Designing a three-helix minibinder against an actinomycete regulatory protein

The target is a regulatory protein from Actinomycetes; the chain shown may be one domain of it.

Target sequence: MDSPADLDTALAALTDPYDAVRLGAPEKVIDRLSGVFARHADALTRADGPDLDRVAEELERRGFTLFAAEAHAQAVRAHRDPRAARHSRTRAVALARRCQGARTPALSGLVLGELTARQRQIVTLAAAGLSNRQIAERLTLSIRTVGNHLYSAYARLGANDRGALPWLTEVPEAQPA

The site brings together separate stretches of this chain. L11, L14, F37, F64, L66 and F67 offer nonpolar surface, D16 and D19 carry negative charge, and R22, R62 and R103 carry positive charge.

The binder is a 64-residue minibinder with three helices.

Starting sequence: MTPKQRFIIIDVIHKIKRFAEQTGLYSKELVDELYSIASSGKSAGDKVAALRKVKEELEAAAKQ

This is the structural model for those sequences.
Amino acid sequence: MDSPADLDTALAALTDPYDAVRLGAPEKVIDRLSGVFARHADALTRADGPDLDRVAEELERRGFTLFAAEAHAQAVRAHRDPRAARHSRTRAVALARRCQGARTPALSGLVLGELTARQRQIVTLAAAGLSNRQIAERLTLSIRTVGNHLYSAYARLGANDRGALPWLTEVPEAQPA
Amino acid sequence: MTPKQRFIIIDVIHKIKRFAEQTGLYSKELVDELYSIASSGKSAGDKVAALRKVKEELEAAAKQ
Repeated sequence: MDSPADLDTALAALTDPYDAVRLGAPEKVIDRLSGVFARHADALTRADGPDLDRVAEELERRGFTLFAAEAHAQAVRAHRDPRAARHSRTRAVALARRCQGARTPALSGLVLGELTARQRQIVTLAAAGLSNRQIAERLTLSIRTVGNHLYSAYARLGANDRGALPWLTEVPEAQPA
Repeated sequence: MTPKQRFIIIDVIHKIKRFAEQTGLYSKELVDELYSIASSGKSAGDKVAALRKVKEELEAAAKQ
């Protein structure tokens, strides 16, 4: 009965109204939630960046590390102050790393926003498998400059090595258009 | 396990924890069981099946 081939079926049977909040549609379910989860829906409905960060902190304290990362990611988009948004992004990335690199819709594209435009160019090429020399040639930079940008980008992304870059920078294939 | 499979396991665990909290069945023993399943040597499919069985037991208990 419980076969490995039924992963998608098993996931469908584990539906939860809170998923609508995680997908950015809190109004559909706010009356079906309570506690910190209702507060999450309310903060998201009001696009209240500071409240979303407070919700995320409580979720983390309660052991809901994935949900905390997602709430901080939503706070990034809700903040009007760039410094507050950057702080929220740092927290979201750190929490997502603790979830073994989990990827969810709320976390999509999160890490690229931490990078300067030049850093995004370099990280995108590195994630595609180009060497530092190839990146330097492509962008008309020195190899040392490429290395310095990658080092800085690793620190901002929370990556400890090049092998983590595809996981941190991947944009869903359905997004290009 | 692949990154997608890791996401599935963590997501399922979080939903089970949320259900337990909302129904008054949240406990250290439950959390330990969920993460023991996650860290086992089982395939991703077998882990999800075991986690789903835990959820079904919680659902039955919540109806008491």

In the starting model, helix 1 supplies most of the interface and helix 3 adds a few contacts. Every structure and every verdict on binding here is computed from a modelled interface, not measured, and whether any of these designs really binds is unknown. Each mutant is compared with the working design, the best so far by prediction, which at first is the starting design.

1. The first mutant carries Y26→F/R52→Y. Introduce Y26→F/R52→Y and what you get is a large predicted decline in binding, so the working design stays as it is. In the working design, binder Y26 sits in a loop and only grazes target R62 and F64, while R52, on helix 3, lies against target A10. The mutant has no reliably modelled placement, so its new contacts cannot be read. One possible reason is that a rigid aromatic ring at 52 suits the site less well than arginine's flexible chain, but the two mutations are not separated.

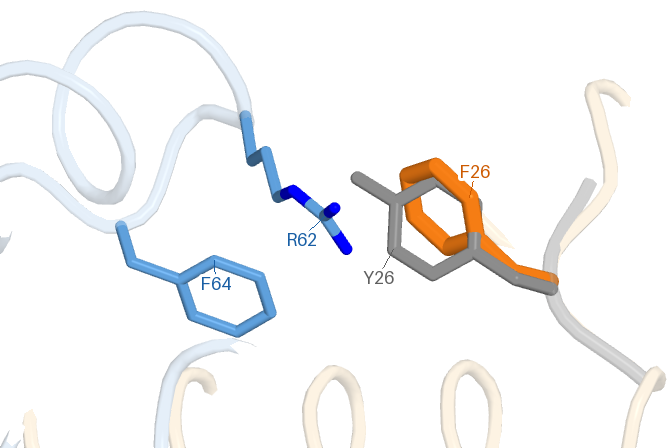
Y26→F laid onto the earlier design's pose, with the old side chain gray, the new one orange, and target residues R62 and F64 blue. Throughout, dashed lines are the polar contacts of just the one model drawn; the text goes by what most predictions agree on, which may be fewer bonds.

2. The second mutant carries G45→Q/R52→L, both on helix 3. The binder bearing G45→Q/R52→L is predicted to stick to the target about as well as the running best, and it is not carried forward. G45 has only a marginal contact with target L7; Q45 lies against target D2 instead. R52 leaves A10, and L52 packs against target L14. The binder also shifts in the model. Leucine is nonpolar, like L14, which may help offset the loss of the arginine's contact.

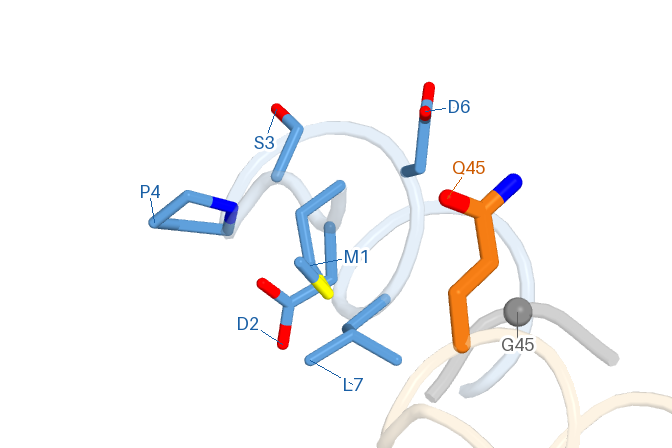
G45→Q, drawn with target residues M1, D2, S3, P4, D6 and L7.

3. The third mutant carries R18→Y/G45→L/V48→Q. With R18→Y/G45→L/V48→Q, predicted binding weakens greatly, and the working design is kept. On helix 1, binder R18 forms a salt bridge with target D16 and packs on target Y18, F37 and F67. On helix 3, G45 grazes L7 and V48 packs on L7 and A10. The model finds no dependable pose for the mutant. Tyrosine can offer an aromatic surface but no positive charge for D16, which is a plausible reason, though three changes are mixed here.

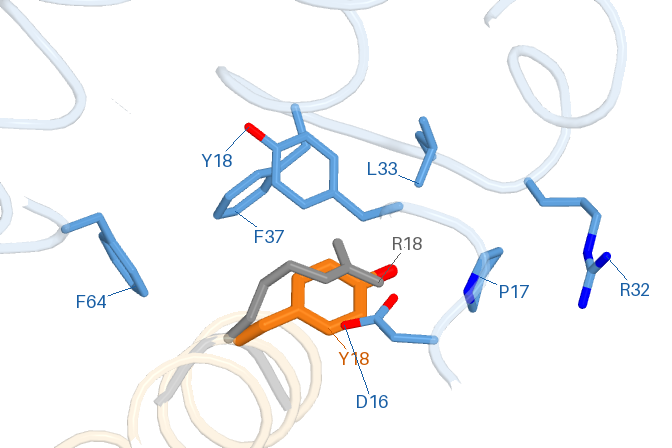
R18→Y laid onto the earlier design's pose, with target residues D16, P17, Y18, R32, L33, F37 and F64.

4. The fourth mutant carries K15→H/R52→Y. Introduce K15→H/R52→Y and what you get is a predicted decline in binding, so nothing is carried forward. Binder K15, on helix 1, packs on target D16 and forms a salt bridge with D19, although it also lies near the like-charged R22. R52 again starts against A10. In the mutant the binder adopts a different pose, and neither H15 nor Y52 keeps a steady contact with the target. As in the first mutant, the bulk of tyrosine at 52 may be part of the problem, but histidine at 15 could equally contribute.

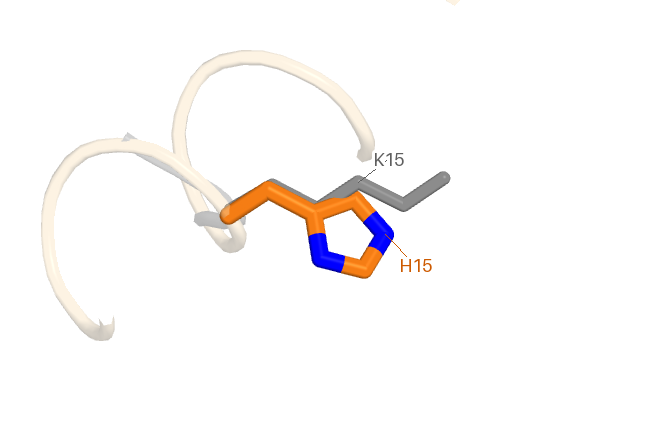
K15→H, with the old binder laid onto the new pose; no target residue is close enough to be drawn.

5. The fifth mutant carries K15→N/R18→F, both on helix 1. The binder bearing K15→N/R18→F is predicted to stick to the target far worse than the running best, and the working design stands. Both original side chains are positive and pair with acids: K15 with target D19, R18 with target D16. Asparagine and phenylalanine carry no charge, and the mutant has no trustworthy pose. Phenylalanine could still suit the nonpolar part of R18's surroundings, so the missing partner for D16 is a likely reason, not a proven one.

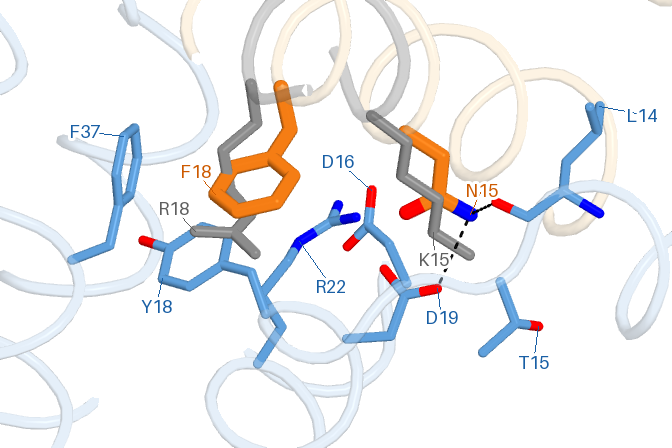
K15→N and R18→F, with target residues L14, T15, D16, Y18, D19, R22 and F37.

6. The sixth mutant carries I10→T/D46→Q. With I10→T/D46→Q, predicted binding holds about steady, and the working design is unchanged. Binder I10, on helix 1, packs on target L66 and C99; T10 keeps L66 but loses C99. D46, on helix 3, has no steady contact with the target, and neither does Q46. Threonine is smaller and more polar than isoleucine, yet it still covers part of the same surface, which may be why little changes.

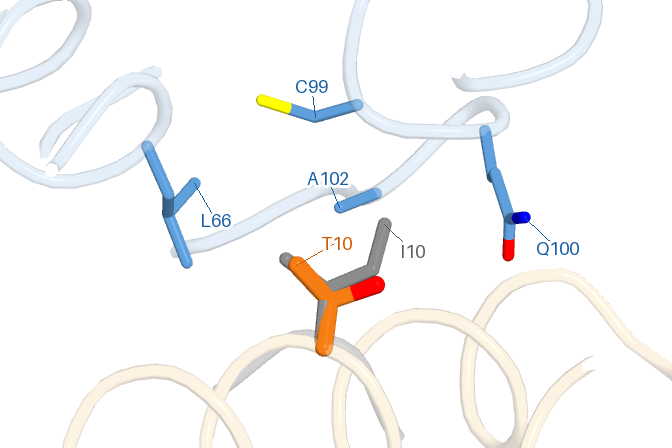
I10→T, with target residues L66, C99, Q100 and A102.

7. The seventh mutant carries P3→E/I10→Y/E21→D, all on helix 1. Introduce P3→E/I10→Y/E21→D and what you get is a predicted improvement in binding; all three mutations enter the working design. Y10 gives up L66 but packs on target C99 and Q100. D21 keeps the salt bridge that E21 makes with target R62. Position 3, previously without a steady contact, now places E3 near the like-charged target E170. Elsewhere, the side chain of binder R6 gains an H-bond to the backbone of Q100, while D11 comes near the like-charged D19. The larger aromatic surface of Y10 may help, but the three mutations share the credit.

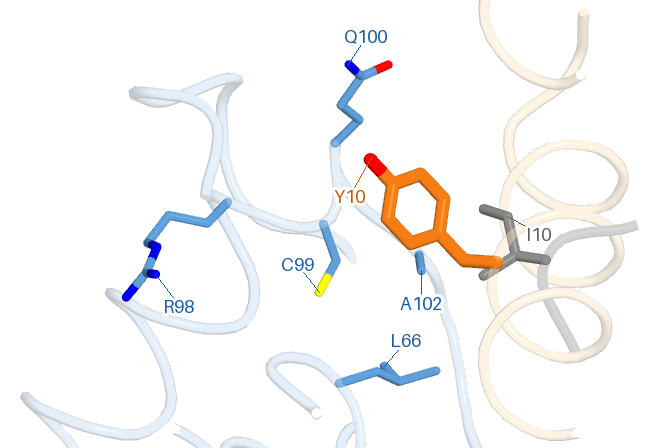
I10→Y, with target residues L66, R98, C99, Q100 and A102.

8. The eighth mutant carries R18→I/D21→E. The binder bearing R18→I/D21→E is predicted to stick to the target far worse than the running best, so the working design remains. R18 still pairs with target D16 and packs on Y18, F37 and F67; D21 pairs with target R62. No dependable pose emerges for the mutant. The starting design already has E21 with the same salt bridge, so suspicion leans toward R18→I, which replaces a positive charge near D16 with a nonpolar side chain. That is an inference, since the two are changed together.

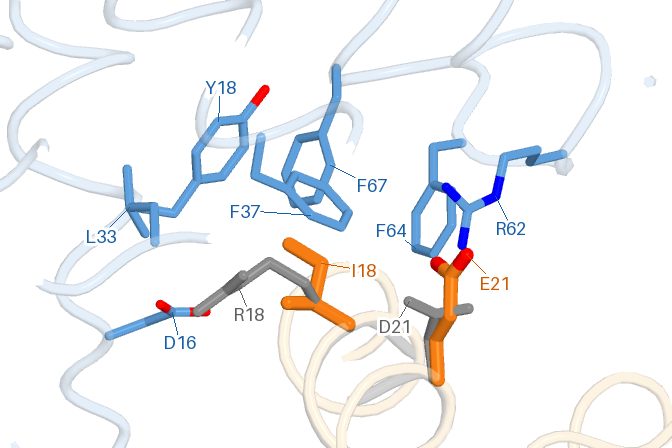
R18→I and D21→E laid onto the earlier design's pose, with target residues D16, Y18, L33, F37, R62, F64 and F67.

9. The ninth mutant carries F7→R/K15→R. With F7→R/K15→R, predicted binding weakens, and neither mutation is kept. On helix 1, binder F7 packs on target R103 and T104; R7 touches A102 and R103 but sets its positive charge close to that of R103. R15 keeps the salt bridge with D19 and the nearby like charge of R22, and adds packing and a side-chain H-bond to the backbone of L11. Q5 and A44 also gain contacts near the start of the target chain, while R6 loses its H-bond to Q100. Repulsion between R7 and R103 may outweigh the gains.

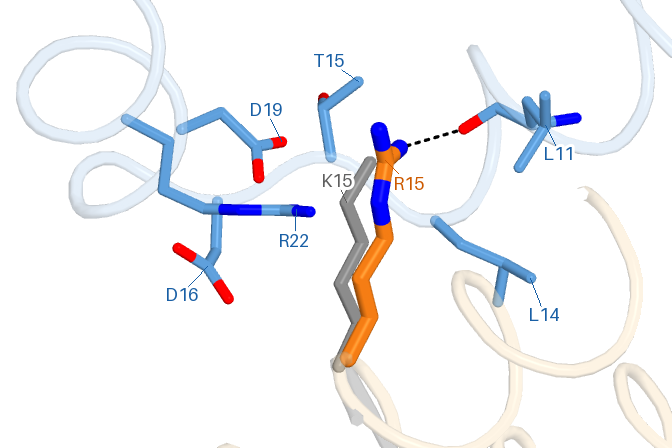
K15→R, with target residues L11, L14, T15, D16, D19 and R22.

10. The tenth mutant carries F7→D/I8→F/G45→P. Introduce F7→D/I8→F/G45→P and what you get is a predicted decline in binding, leaving the working design in place. D7 packs on target A102 and R103, and its side chain H-bonds to the backbone of R103. I8, on helix 1, packs on target L11, but F8 has no steady contact; P45 likewise loses the slight touch that G45 has with L7. The contacts at position 7 look favorable on their own, so they do not explain the decline, and the three mutations cannot be told apart.

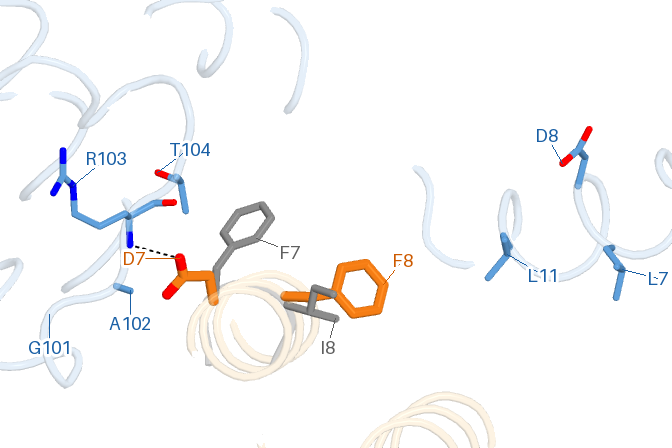
F7→D and I8→F, with target residues L7, D8, L11, G101, A102, R103 and T104.

11. The eleventh mutant carries D11→S/K17→E, both on helix 1. The binder bearing D11→S/K17→E is predicted to stick to the target far worse than the running best, and the working design is retained. Binder D11 forms a salt bridge with target R22, though it lies near the like-charged D19. K17 packs on target F64, and its side chain H-bonds to the backbone of G63. The mutant's pose is too uncertain to read. Serine has no charge to offer R22, which may matter, but the charge reversal at 17 could matter as much.

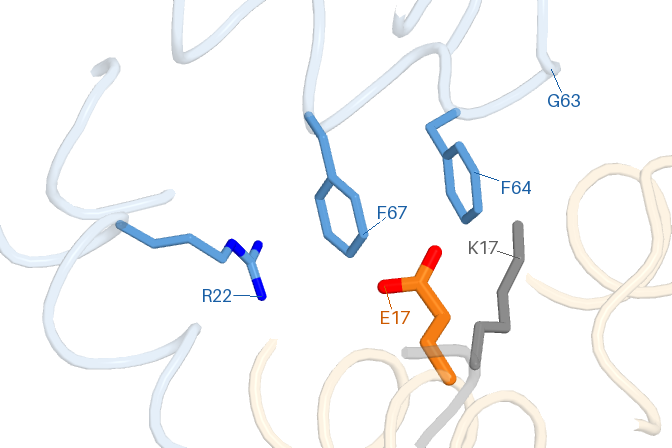
K17→E, with target residues R22, G63, F64 and F67.

12. The twelfth mutant carries K15→T/K55→H. With K15→T/K55→H, predicted binding improves, and both mutations are carried forward. T15 gives up the salt bridge with target D19 and the closeness to R22, leaving only slight touches on L14, D16, D19 and F67. On helix 3, H55 packs on L14 just as K55 does. Y10 and D11 gain packing on L66, while R6 loses its H-bond to Q100 and F7 its contact with R103. D11 is also no longer close to D19. These gains and losses do not show which mutation helps.

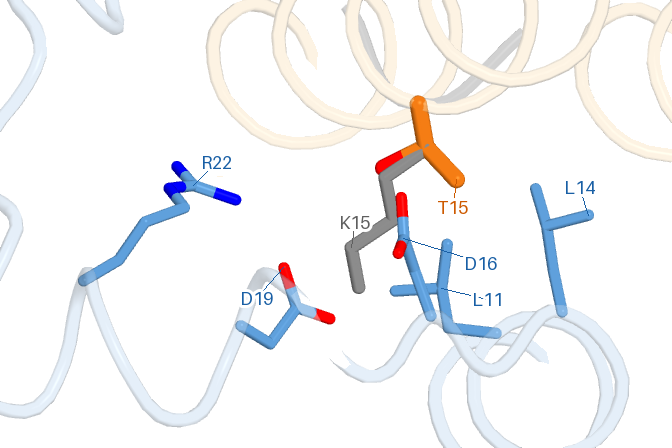
K15→T, with target residues L11, L14, D16, D19 and R22.

13. The thirteenth mutant carries I8→V/K17→L/R18→Y. Introduce I8→V/K17→L/R18→Y and what you get is a large predicted decline in binding; the working design stays. I8 packs on target L7 and L11, K17 reaches the backbone of G63 and packs on F64, and R18 holds D16. The mutant cannot be placed with confidence. Two positive side chains disappear together, and the loss of R18's charge opposite D16 is again a plausible reason, though not an isolated one.

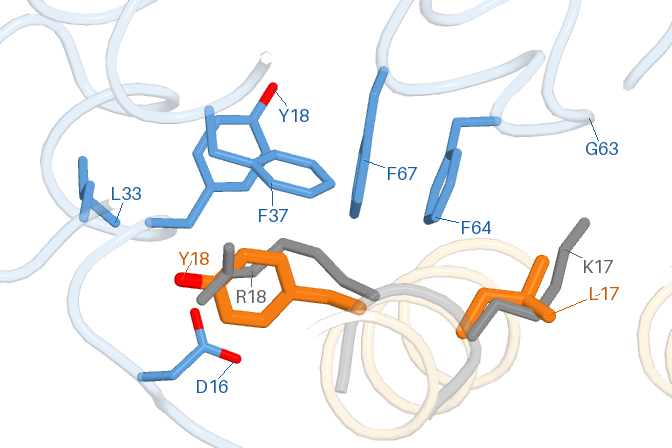
K17→L and R18→Y, with target residues D16, Y18, L33, F37, G63, F64 and F67.

14. The fourteenth mutant carries Y10→W/R18→E/G45→L. The binder bearing Y10→W/R18→E/G45→L is predicted to stick to the target far worse than the running best, so none of it is kept. Y10 packs on target L66, C99 and Q100, and the backbone of G45 H-bonds with that of target M1. R18 still pairs with D16. No reliable pose is available for the mutant. Glutamate at 18 would bring a negative charge toward an acid, a likely source of repulsion, but the other two mutations may also contribute.

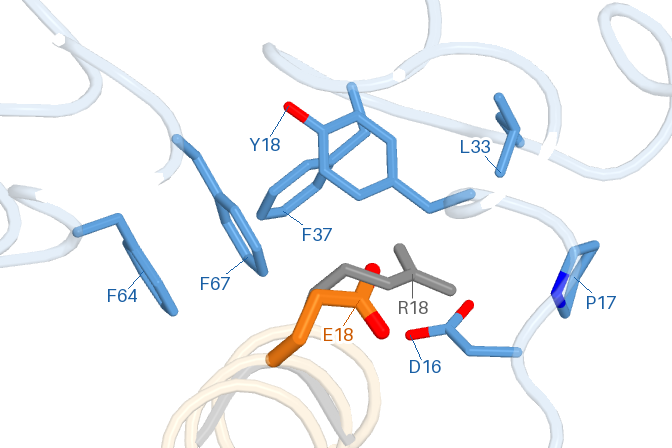
R18→E laid onto the earlier design's pose, with target residues D16, P17, Y18, L33, F37, F64 and F67.

15. The fifteenth mutant carries F7→T/T15→K. With F7→T/T15→K, predicted binding improves greatly, and both mutations join the working design. F7 packs on target L66, A102 and T104; T7 packs on A102, R103 and T104, and its side chain H-bonds to the backbone of R103. K15 restores the salt bridge with D19, packs on L14 and again lies near R22. E3 now packs on R103, and R6 regains its H-bond to Q100. Y10 and D11 lose L66, and D11 again nears D19. A small polar side chain at 7 and a positive one at 15 may both suit their surroundings, but their shares are unknown.

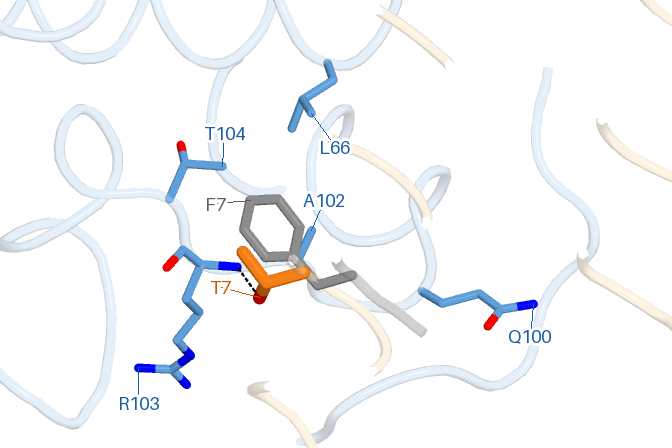
F7→T, with target residues L66, Q100, A102, R103 and T104.

16. The sixteenth mutant carries T7→A/Y35→F. Introduce T7→A/Y35→F and what you get is a large predicted decline in binding, and the working design is unchanged. T7 packs on A102, R103 and T104 and H-bonds through its side chain to the backbone of R103. Y35, on helix 2, has no steady contact with the target. The mutant lacks a dependable pose. Alanine's side chain cannot form that H-bond, a plausible reason for the decline, although an effect of Y35→F within the binder cannot be excluded.

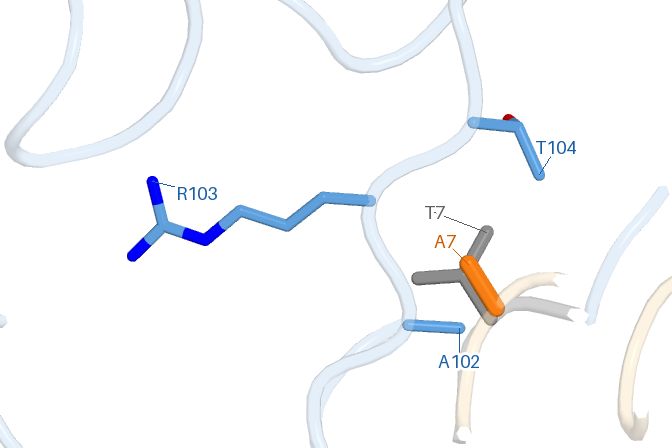
T7→A laid onto the earlier design's pose, with target residues A102, R103 and T104.

17. The seventeenth mutant carries I8→V/H14→N/R18→Y, all on helix 1. The binder bearing I8→V/H14→N/R18→Y is predicted to stick to the target far worse than the running best, and the working design is kept. Here the contacts can be read. V8 packs on L7 and L11, where I8 has no steady contact. N14 keeps L66 and F67 but loses F64 and the side-chain H-bonds to the backbone of T65 and L66. Binder Y18 still packs on target D16, Y18 and F37, without the salt bridge or F67. K15 gains a salt bridge with D16, and V12 and I16 gain nonpolar contacts, while D21 loses F64 and Q22 loses F37. The lost polar pairings at 14 and 18 may outweigh the added packing.

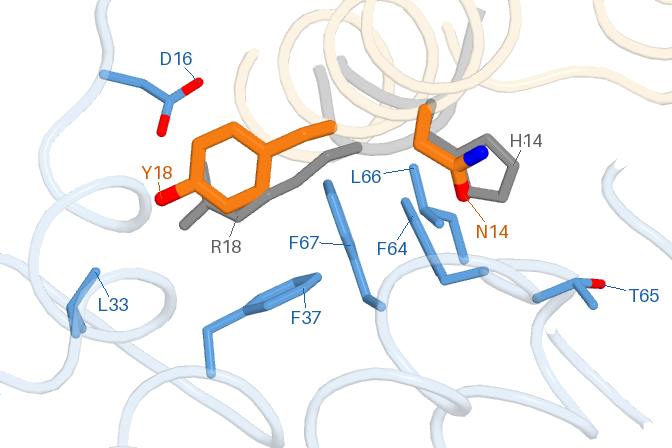
H14→N and R18→Y, with target residues D16, L33, F37, F64, T65, L66 and F67.

The fifteenth mutant is the overall best, predicted to bind far better than the starting design. It differs from the start by P3→E, F7→T, I10→Y, E21→D and K55→H; K15 has returned to its original lysine.

Final sequence: MTEKQRTIIYDVIHKIKRFADQTGLYSKELVDELYSIASSGKSAGDKVAALRKVHEELEAAAKQ

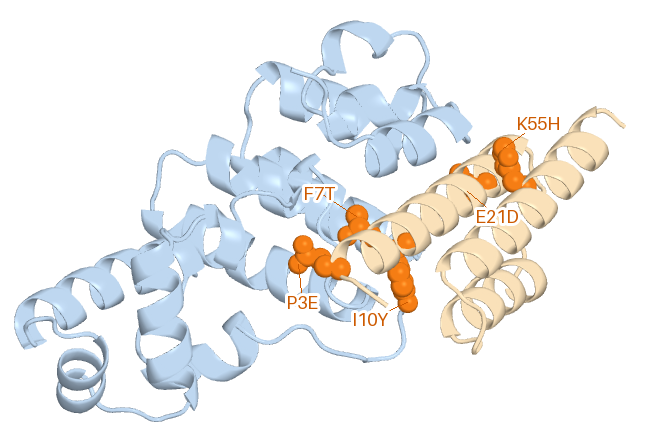
The whole final complex, with the target pale blue, the binder pale orange, and the side chains that differ from the start shown as orange spheres.

What this target wants from a binder, as far as the predictions go, is a first helix that matches charge and also covers nonpolar surface. Position 18 gives the most consistent lesson: the predictions favor arginine, which pairs with D16 while packing on Y18, F37 and F67. Tyrosine, phenylalanine, isoleucine and glutamate all accompany large predicted declines there, though always alongside other mutations. An acid at 21 suits R62, whether glutamate or aspartate, and D11 pairs with R22. Replacing D11 is tried only once, together with K17→E, so the need for either original side chain is less certain.

Position 7 appears to favor a small side chain that can H-bond to the backbone near R103. Threonine is present in the best design, while arginine, aspartate and alanine all accompany declines; an H-bond alone is not enough, since aspartate makes one too. At 10, tyrosine is favored for covering C99 and Q100, and threonine roughly matches the original isoleucine. H14 both packs and H-bonds, and is best kept until it is tested alone. Lysine at 15 pairs with D19 in the best design, but threonine also appears in an improved one, so that position is not settled.

Helix 3 plays a smaller part. H55 keeps the packing on L14, and leucine at 52 seems tolerated, whereas tyrosine there accompanies two declines. The predictions advise most strongly against removing the positive charge at 18, and more tentatively against placing a positive charge at 7 beside R103. Changing one position at a time would show which of these lessons stand on their own.